Fitting an antibody to a FeoA domain, step by step

The surface that this antibody covered ran from the target's N-terminus and a short helix beside it across to a pair of strands, mixing charged side chains with hydrophobic patches. The target was a FeoA domain-containing protein from Proteinivoraceae, and the binder was an antibody Fv with a heavy and a light chain. All the structures and binding outcomes described here were computed, and none was measured.

Target sequence: MFLSDCKRGDKVEIVDITDNWGRTVVIPFGIVKGSKVICQAVIPNGPVVIKKGQGTIALGYPLASKILVKRRWG

Starting design: VH: EVQLVESGGGLVKPGGSLKLSCAASGFTFSDYRMSWVRQTPEKRLEWVAMIRPYGGNAYYPDSVKGRFTISRDNAKNTLYLQMSSLRSEDTAMYYCARHDDYLTLEYWGQGTLVTVSA VL: DIQMTQSPASQSASLGESVTITCLASQTIKKYVAWYQQKPGKSPQLLIYAADNLADGVPSRFSGSGSGTKFSFKISSLQAEDFVSYYCQQVFNPPWTFGGGTKLEIK

Predicted structure:
């Protein structure tokens, strides 16, 4: 699923960032393939707020719609 | 267990309309991207529509764009395909399918047959 | 649109043999390929996702490989139930196109 598809409370792992420019933008925040994050807030067709460790980042829909994630079940 | 059950197929004349339904059970329907995929009499598989779980965006190939409308009712755990301006080349078995997190089609229904014939 | 050229269209083999089916993508699709099995009168079933990952419950005699444009699907030690049809699909860019299929027949 894409990060733009997630719901509040979803625990996900980054599978791929399909946009090269988007990958460059998120690397300074430690968002890479294998990163584990929690979706904290999602606006339909809008920004996604994620938590990684103690940090929080808001990602716009264009970028969030190009970040492939898998749900973590436990 | 995950179940997807299609219905609403039948015989229709060219230019006609038909609405397909897919009843979903055994999973949280609102969490998943859903697709319709058709298989022609020649056994070719063609993706024909996809809808997001959230935000409601729908996607179509050019072959059906403007004629087919995918929709979902998450309260009823039901996926729909409204088909209009039907052509003979739309004759196929229509499958409802659930995407996994890798966008692959992990679960398929049994299909419902649509025949478009003069 | 990304074309998936699947070969062969049909193949004969004996029980216990191995077979390989190939899909060629018209442009790079990284590892965004799935393989499906379809038994006569049934819907397709997912076997392989992301080029080389077995779906849950799929026997280990099935495997996939490849990246970029060339992808292979292999069945080792063919069982009687394996003589059915197989399809690849790219899930990199819509429209998510399928290969033309391979019918595997017992010799």
């Amino acid at each position: 699923m894409f990060l733009s598809d997630c719901k509040r409370g979803d625990k996900v792992e980054i599978v791929d960032i399909t946009d090269n420019w988007g990958r460059t933008v998120v690397i300074p925040f430690g968002i890479v393939k294998g990163s584990k994050v929690i979706c904290q807030a999602v606006i339909p067709n809008g920004p996604v707020v994620i938590k990684k460790g103690q940090g929080t980042i808001a990602l716009g829909y264009p970028l969030a719609s190009k970040i492939l994630v898998k749900r973590r079940w436990g | 267990e995950v179940q997807l059950v299609e219905s609403g197929g039948g015989l229709v004349k060219p230019g006609g309309s038909l609405k397909l339904s897919c009843a979903a059970s055994g999973f949280t329907f609102s969490d998943y991207r859903m697709s319709w995929v058709r298989q022609t009499p020649e056994k070719r598989l063609e993706w024909v529509a996809m809808i997001r779980p959230y935000g409601g965006n729908a996607y179509y190939p050019d072959s059906v764009k403007g004629r087919f409308t995918i929709s979902r009712d998450n309260a009823k755990n039901t996926l729909y395909l409204q088909m209009s301006s039907l052509r003979s080349e739309d004759t196929a078995m229509y499958y409802c399918a659930r995407h996994d997190d890798y966008l692959t089609l992990e679960y398929w229904g049994q299909g419902t047959l649509v025949t478009v014939s003069a | 649109d990304i074309q998936m050229t699947q070969s062969p269209a049909s193949q004969s083999a004996s029980l216990g043999e191995s077979v390989t089916i190939t899909c060629l993508a018209s442009q790079t699709i990284k590892k965004y390929v799935a393989w499906y099995q379809q038994k006569p009168g049934k819907s397709p079933q997912l076997l392989i996702y992301a080029a080389d990952n077995l779906a849950d419950g799929v026997p280990s005699r099935f495997s996939g490989s490849g990246s970029g444009t060339k992808f292979s699907f292999k069945i080792s030690s063919l069982q009687a139930e394996d003589f059915v049809s197989y399809y690849c699909q790219q899930v990199f860019n819509p429209p998510w196109t399928f290969g033309g299929g391979t019918k595997l027949e017992i010799k």

Numbering runs sequentially along each chain and follows no antibody scheme. Residues marked heavy or light belong to the binder, and the others to the target. At the start, the heavy chain covered the N-terminal stretch from Met1 to Lys7 and the strand from Leu68 to Arg71, while the light chain met Asp16 on another strand. In each step, a script edited the best design so far, the incumbent, and the variant was compared with it.

The first step was heavy Tyr54→Arg in CDR-H2, where the tyrosine had rested against Lys7, Val42 and Pro44. The variant ranked higher and became the incumbent. The arginine stayed against Lys7 and hydrogen-bonded to the backbone of Asp5 and Cys6. Arginine's long, donor-rich side chain suits exposed backbone carbonyls, and these bonds apparently outweighed the loss of the ring's packing and of the hydrogen bonds from heavy Ser30 to Lys7 and heavy Gly55 to Asn45.

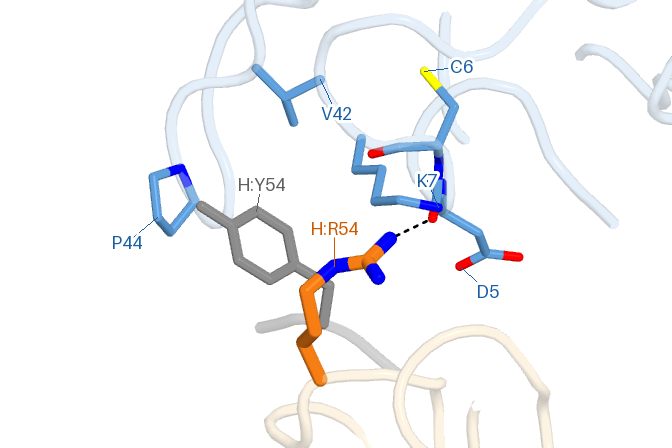
Heavy Tyr54→Arg near Asp5, Cys6, Lys7, Val42 and Pro44, with the old side chain in gray, the new one in orange and target residues in blue. Dashes in these pictures mark polar contacts in a single prediction; the description keeps to bonds found in a majority of the models.

Step two combined heavy Tyr32→Gln, heavy Leu103→Ile and light Lys30→Gln. The tyrosine had leaned on Arg71, the leucine had touched Phe2 and Leu68, and the lysine had formed a salt bridge with Asp16 while lying near the like-charged Arg23. The variant ranked far lower, with no reliable binding pose. Losing the positive charge beside Asp16 may have contributed, but the three edits could not be separated.

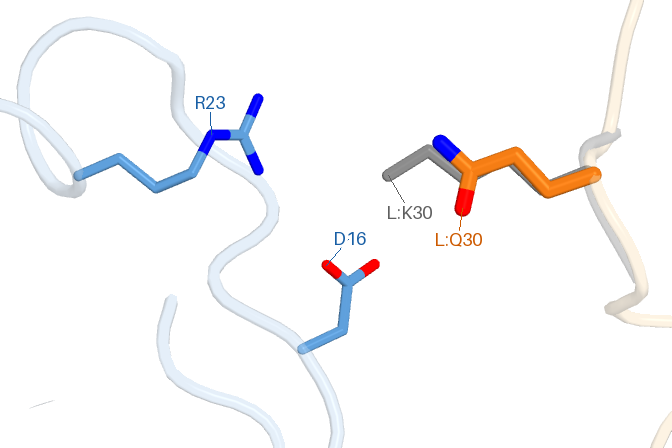
Light Lys30→Gln near Asp16 and Arg23, with the variant laid onto the incumbent's pose.

Step three tried heavy Leu103→Gln, light Lys30→Arg and light Tyr32→His. Besides the leucine's packing and the lysine's salt bridge, this put in play a CDR-L1 tyrosine that hydrogen-bonded to Asp16 and lay against both Asp16 and Leu68. The trio was predicted to stabilize the complex and was carried forward. Heavy Gln103 still touched Phe2 and Leu68, light Arg30 added packing on Asp16 to the salt bridge, and light His32 kept its hold on Asp16 while leaving Leu68. Light Phe92 reached Thr18, and heavy Asn57 lost a hydrogen bond to Tyr61. A closer fit around Asp16 was a plausible reason, though the gain belonged to the set as a whole.

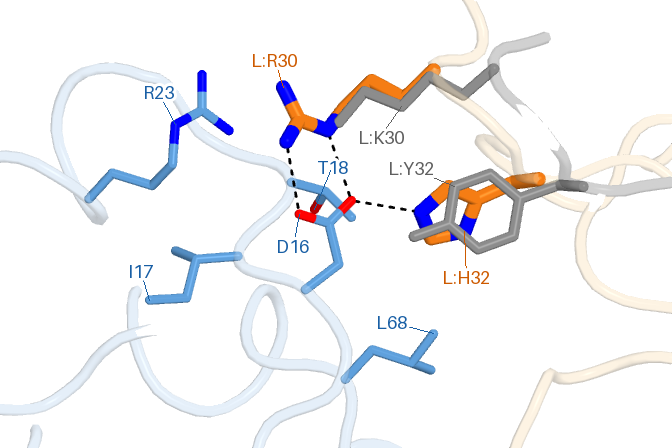
Light Tyr32→His and light Lys30→Arg near Asp16, Ile17, Thr18, Arg23 and Leu68.

In step four came heavy Asp31→Trp, heavy Arg54→Lys and heavy Tyr102→His. The aspartate had made a salt bridge with Lys7 and a backbone hydrogen bond to Arg71, the arginine had held the backbone of Asp5 and Cys6, and the tyrosine had touched Val15. This combination ranked far lower and could not be placed confidently on the target. Tryptophan cannot replace an acid in a salt bridge, and lysine offers fewer hydrogen-bonding options than arginine, so either might have mattered.

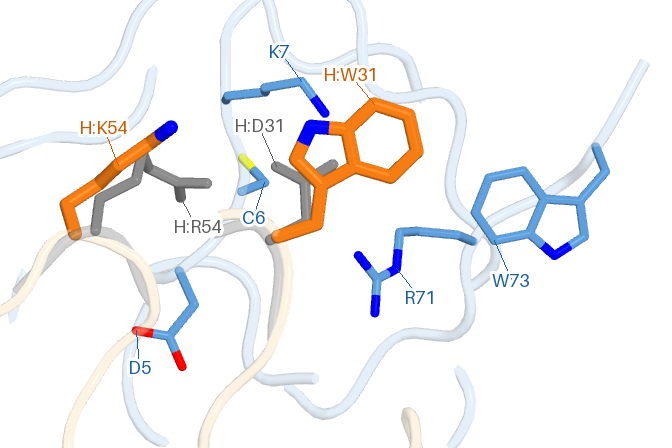
Heavy Arg54→Lys and heavy Asp31→Trp near Asp5, Cys6, Lys7, Arg71 and Trp73, with the variant laid onto the incumbent's pose.

Step five was a single edit, light Arg30→Asn, at the residue that lay against Asp16 and paired with its charge, not far from Arg23. It ranked lower. The asparagine managed a hydrogen bond to Asp16 but no salt bridge, and heavy Tyr32 slipped off Arg71. Attraction to Asp16 seemed to be worth more than relief from any repulsion by Arg23.

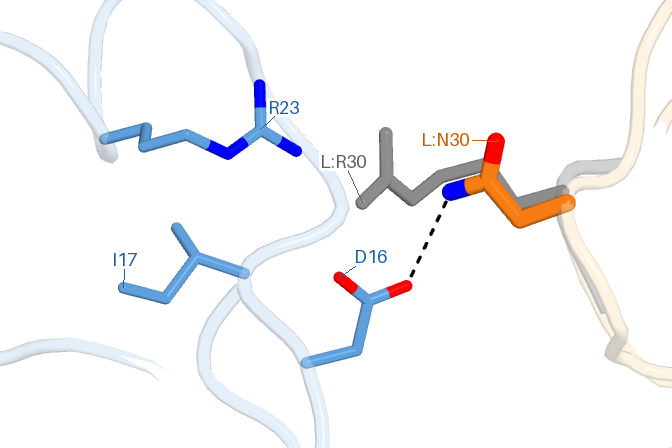
Light Arg30→Asn near Asp16, Ile17 and Arg23.

Light His32→Tyr, the sixth step, restored the starting residue where histidine had been touching and hydrogen-bonding to Asp16. The edit was predicted to destabilize the complex. Tyrosine kept those contacts and added Thr18 and Leu68, but its neighbors lost their packing: heavy Gln103 on Leu68, light Arg30 on Asp16 and light Phe92 on Thr18. The larger ring probably crowded them out, a reminder that one residue can gain contacts at the expense of the interface.

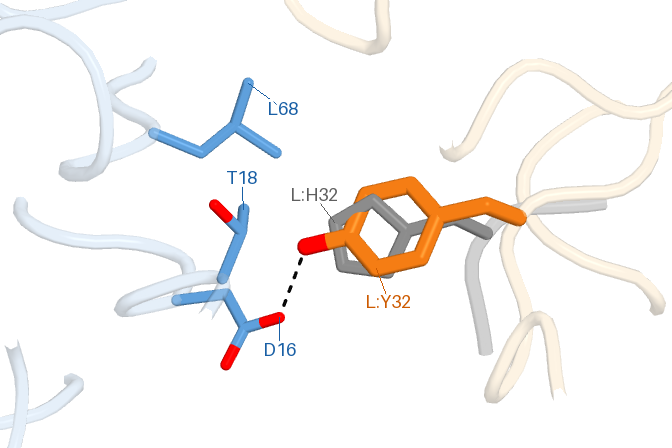
Light His32→Tyr near Asp16, Thr18 and Leu68.

Step seven made heavy Asp101→Glu, heavy Gln103→Leu and light Phe92→Ala. Heavy Asp101, in CDR-H3, had shared a backbone hydrogen bond with Met1, nestled against Met1, Lys70 and Arg71, and held Arg71 by both a salt bridge and a hydrogen bond to its backbone. The glutamine had touched Phe2 and Leu68, and the phenylalanine Thr18. The result ranked far lower, and its pose was uncertain. Leucine had been compatible with this site earlier, so suspicion fell more on the longer acid or the missing phenyl ring.

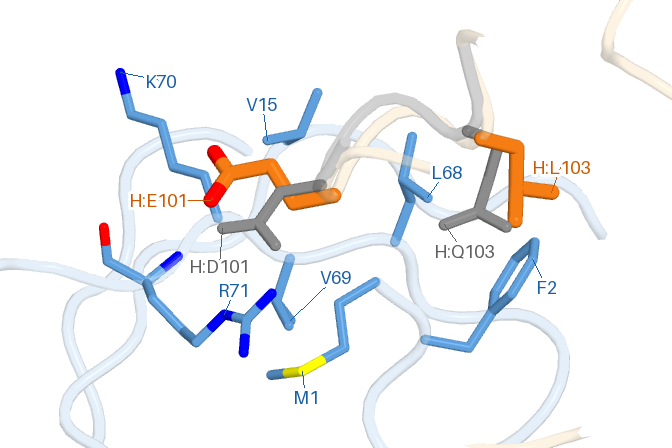
Heavy Asp101→Glu and heavy Gln103→Leu near Met1, Phe2, Val15 and Leu68 through Arg71, with the variant laid onto the incumbent's pose.

Step eight joined heavy Asn57→Thr, heavy Tyr59→Phe and heavy Asp101→Tyr. The asparagine had only grazed Asn45 and Tyr61, and the tyrosine had brushed Tyr61, whereas the aspartate had its network with Met1, Lys70 and Arg71. Here the variant ranked far below the incumbent, and no dependable pose emerged. Putting a bulky neutral ring in place of the well-connected acid was the likeliest cause, although it was not tested alone.

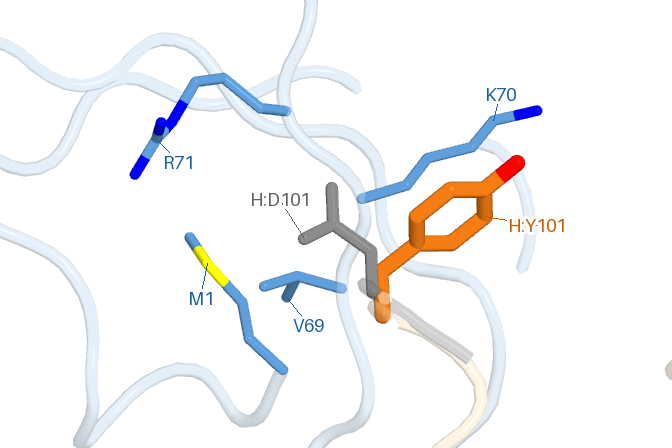
Heavy Asp101→Tyr near Met1, Val69, Lys70 and Arg71.

The ninth step brought heavy Asp31→Glu, heavy Tyr32→Phe and heavy Pro53→Tyr, at residues that had respectively engaged Lys7 and Arg71, leaned on Arg71, and rested on Asp5. Together they were predicted to destabilize the complex greatly. Some new contacts looked attractive: the glutamate formed salt bridges with both Lys7 and Arg71, and heavy Tyr53 hydrogen-bonded to the Asp5 backbone. However, heavy Phe32 only skimmed Arg71 and Trp73, heavy Arg33 left Phe2, and heavy Arg52 left Tyr61. Replacing a compact, rigid proline may have disturbed how the loops sat.

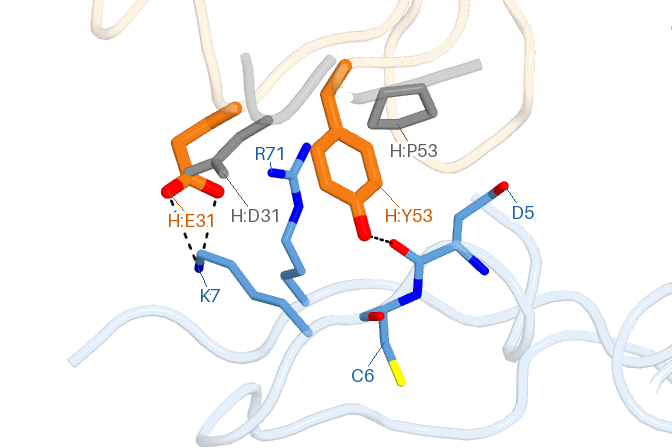
Heavy Asp31→Glu and heavy Pro53→Tyr near Asp5, Cys6, Lys7 and Arg71.

Step ten tested heavy Tyr32→Leu, heavy Arg52→Lys and heavy Tyr102→Leu. The tyrosines had touched Arg71 and Val15 respectively. The arginine had formed a salt bridge with Asp5, hydrogen-bonded to Asn45 and the Ser4 backbone, and lain against Tyr61. The design ranked far lower. Lysine kept the salt bridge and hydrogen-bonded to Tyr61 but lost Ser4 and Asn45. Heavy Leu102 still met Val15, while heavy Leu32 hardly reached Arg71. The pattern suggested that charge alone could not replace arginine's branched tip, though the leucines may have shared the blame.

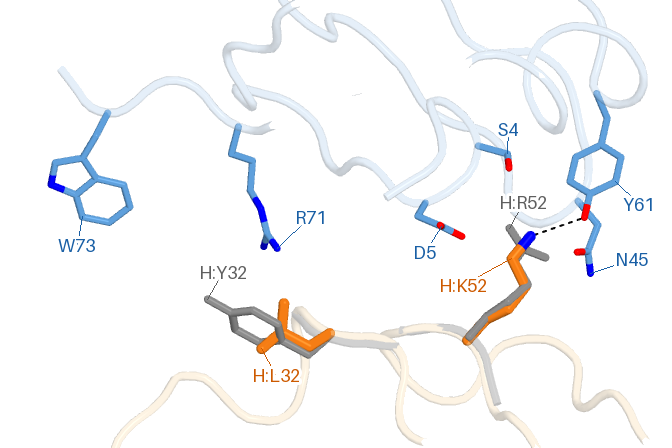
Heavy Arg52→Lys and heavy Tyr32→Leu near Ser4, Asp5, Asn45, Tyr61, Arg71 and Trp73.

Heavy Pro53→Arg, heavy Asp101→Ile and heavy Tyr102→Phe made up step eleven, changing the residues that met Asp5, the Met1, Lys70 and Arg71 cluster, and Val15. They were predicted to destabilize the complex severely, leaving no trustworthy pose. Isoleucine has no way to pair with Arg71, and losing the proline could have added to the cost.

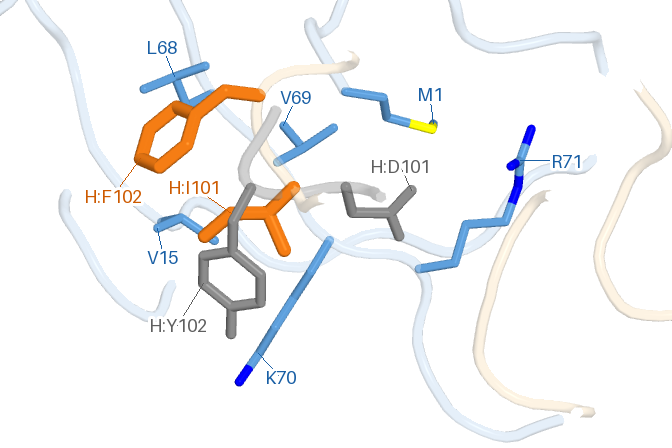
Heavy Asp101→Ile and heavy Tyr102→Phe near Met1, Val15 and Leu68 through Arg71.

Step twelve changed only heavy Asp100→Ile, a CDR-H3 residue that had made glancing contact with Met1. It ranked far lower, and the antibody could no longer be positioned with confidence. So faint a contact did not explain the drop. The aspartate may have helped shape the loop that presented heavy Asp101.

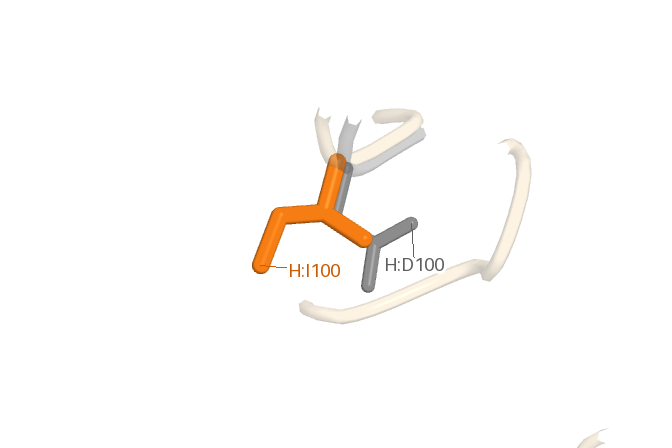
Heavy Asp100→Ile, with no target residue close enough to be drawn.

Step thirteen grouped heavy Pro53→Ser, heavy Arg54→Asp and heavy Asp101→Thr. The proline had sat on Asp5, the arginine had bonded to the backbone of Asp5 and Cys6, and the aspartate had engaged Met1, Lys70 and Arg71. This variant ranked far lower and lacked a convincing pose. It would have placed a negative charge near Asp5 while removing one from beside Arg71, both plausible penalties.

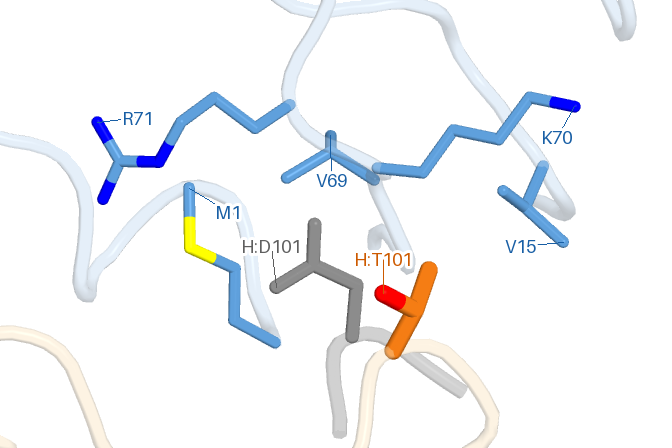
Heavy Asp101→Thr near Met1, Val15, Val69, Lys70 and Arg71.

Step fourteen was light Trp96→Tyr in CDR-L3, where the tryptophan had made no consistent contact with the target. The edit was predicted to stabilize the complex, and the variant became the incumbent. The tyrosine just brushed Phe2, and heavy Gln103 lost its contact with Leu68, which hardly accounted for a gain. Perhaps the smaller ring let the heavy and light loops settle together better.

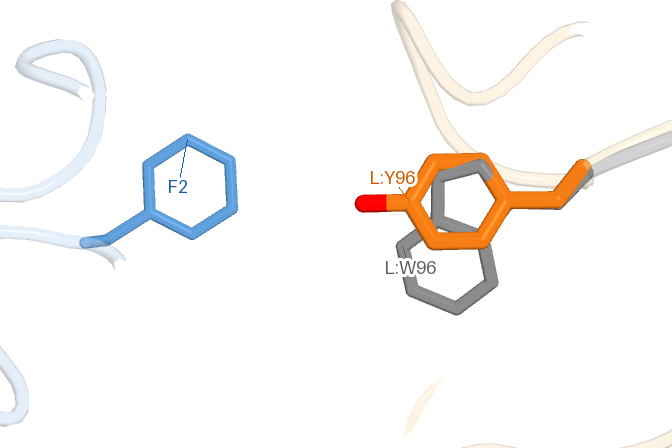
Light Trp96→Tyr near Phe2.

In step fifteen, heavy Tyr32→Asp put an acid where a ring had leaned on Arg71. The variant ranked about level with the incumbent, which stayed. The aspartate formed a salt bridge with Arg71, while heavy Asp101 lost its packing on Met1. The new charge pair seemed only to offset the lost packing, perhaps because Arg71 already had an acidic partner.

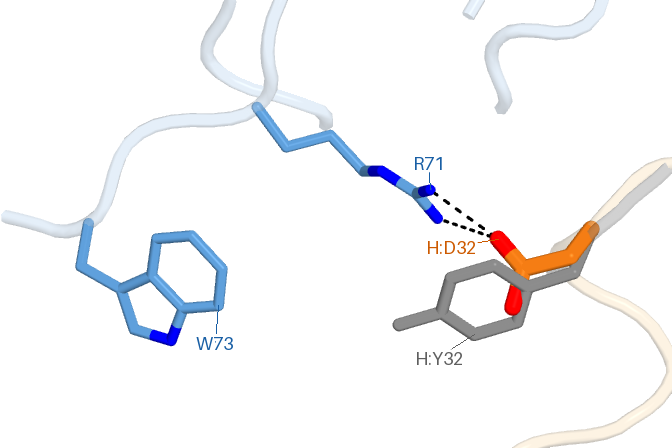
Heavy Tyr32→Asp near Arg71 and Trp73.

Step sixteen, heavy Asn57→Gln, lengthened a side chain that by then was hydrogen-bonding to Tyr61. The ranking was essentially unchanged, and the edit was not kept. Glutamine made the same hydrogen bond, so either amide appeared to serve.

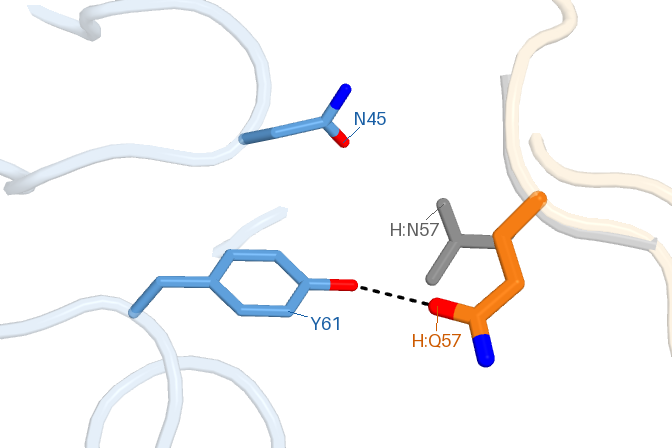
Heavy Asn57→Gln near Asn45 and Tyr61.

Step seventeen returned to light His32→Tyr, now with light Tyr96 in place and the histidine still touching and hydrogen-bonding to Asp16. Once more it ranked lower. Tyrosine held Asp16 and reached Leu68, but light Arg30 again lost its packing on Asp16, and light Lys31 came close to the like-charged Lys33 of the target. The repeat supported the idea that the smaller ring left room for the neighboring arginine.

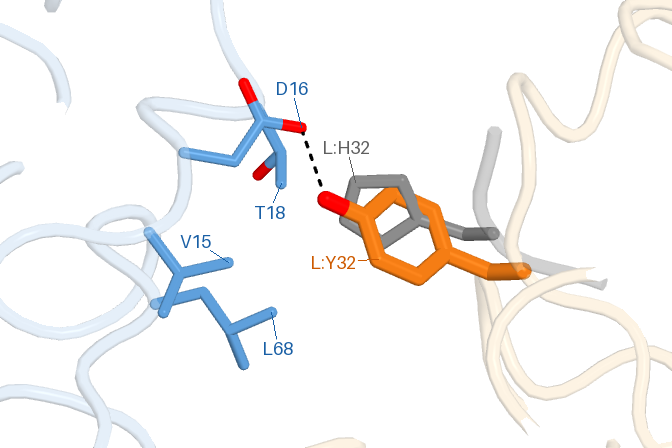
Light His32→Tyr near Val15, Asp16, Thr18 and Leu68.

The best design overall was the incumbent from step fourteen, carrying heavy Tyr54→Arg, heavy Leu103→Gln, light Lys30→Arg, light Tyr32→His and light Trp96→Tyr. It ranked far higher than the start, and its interface was predicted with confidence.

Final design: VH: EVQLVESGGGLVKPGGSLKLSCAASGFTFSDYRMSWVRQTPEKRLEWVAMIRPRGGNAYYPDSVKGRFTISRDNAKNTLYLQMSSLRSEDTAMYYCARHDDYQTLEYWGQGTLVTVSA VL: DIQMTQSPASQSASLGESVTITCLASQTIRKHVAWYQQKPGKSPQLLIYAADNLADGVPSRFSGSGSGTKFSFKISSLQAEDFVSYYCQQVFNPPYTFGGGTKLEIK

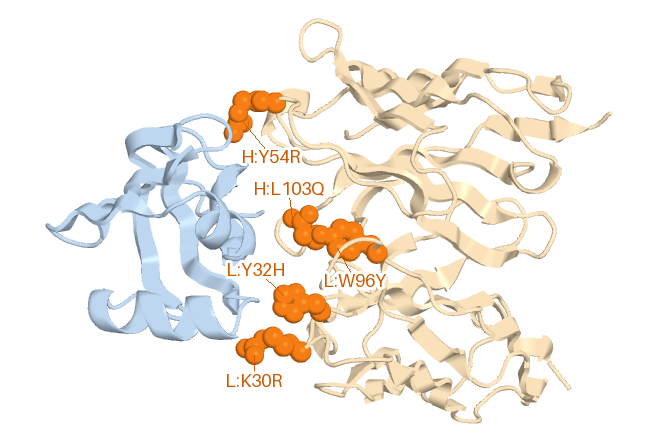
The whole final complex, with the target in pale blue, the binder in pale orange and the side chains that differ from the start as orange spheres.

For this target, the predictions favored a binder that answered each charged patch with a well-fitted partner. Around Asp5, that meant arginines: heavy Arg33 and Arg52 for salt bridges, and heavy Arg54 for the exposed backbone, with compact heavy Pro53 alongside. Lys7 and Arg71 were met by the short acids heavy Asp31 and Asp101. At Asp16, the preference was for a positive side chain at light 30 and histidine over tyrosine at light 32. Heavy Tyr102, heavy Gln103 and light Phe92 supplied packing on Val15, Phe2 and Thr18, and tyrosine was favored over tryptophan at light 96. Heavy 57 accepted either amide, and heavy 32 accepted tyrosine or aspartate.

The predictions argued against removing the charge at light 30, crowding it with a larger ring, or putting isoleucine in place of heavy Asp100, however little that residue touched the target. Every variant that altered heavy Asp31, Arg52, Pro53 or Asp101 also ranked far lower. Those edits always came with others, so the evidence favored leaving these positions alone without showing that each was essential.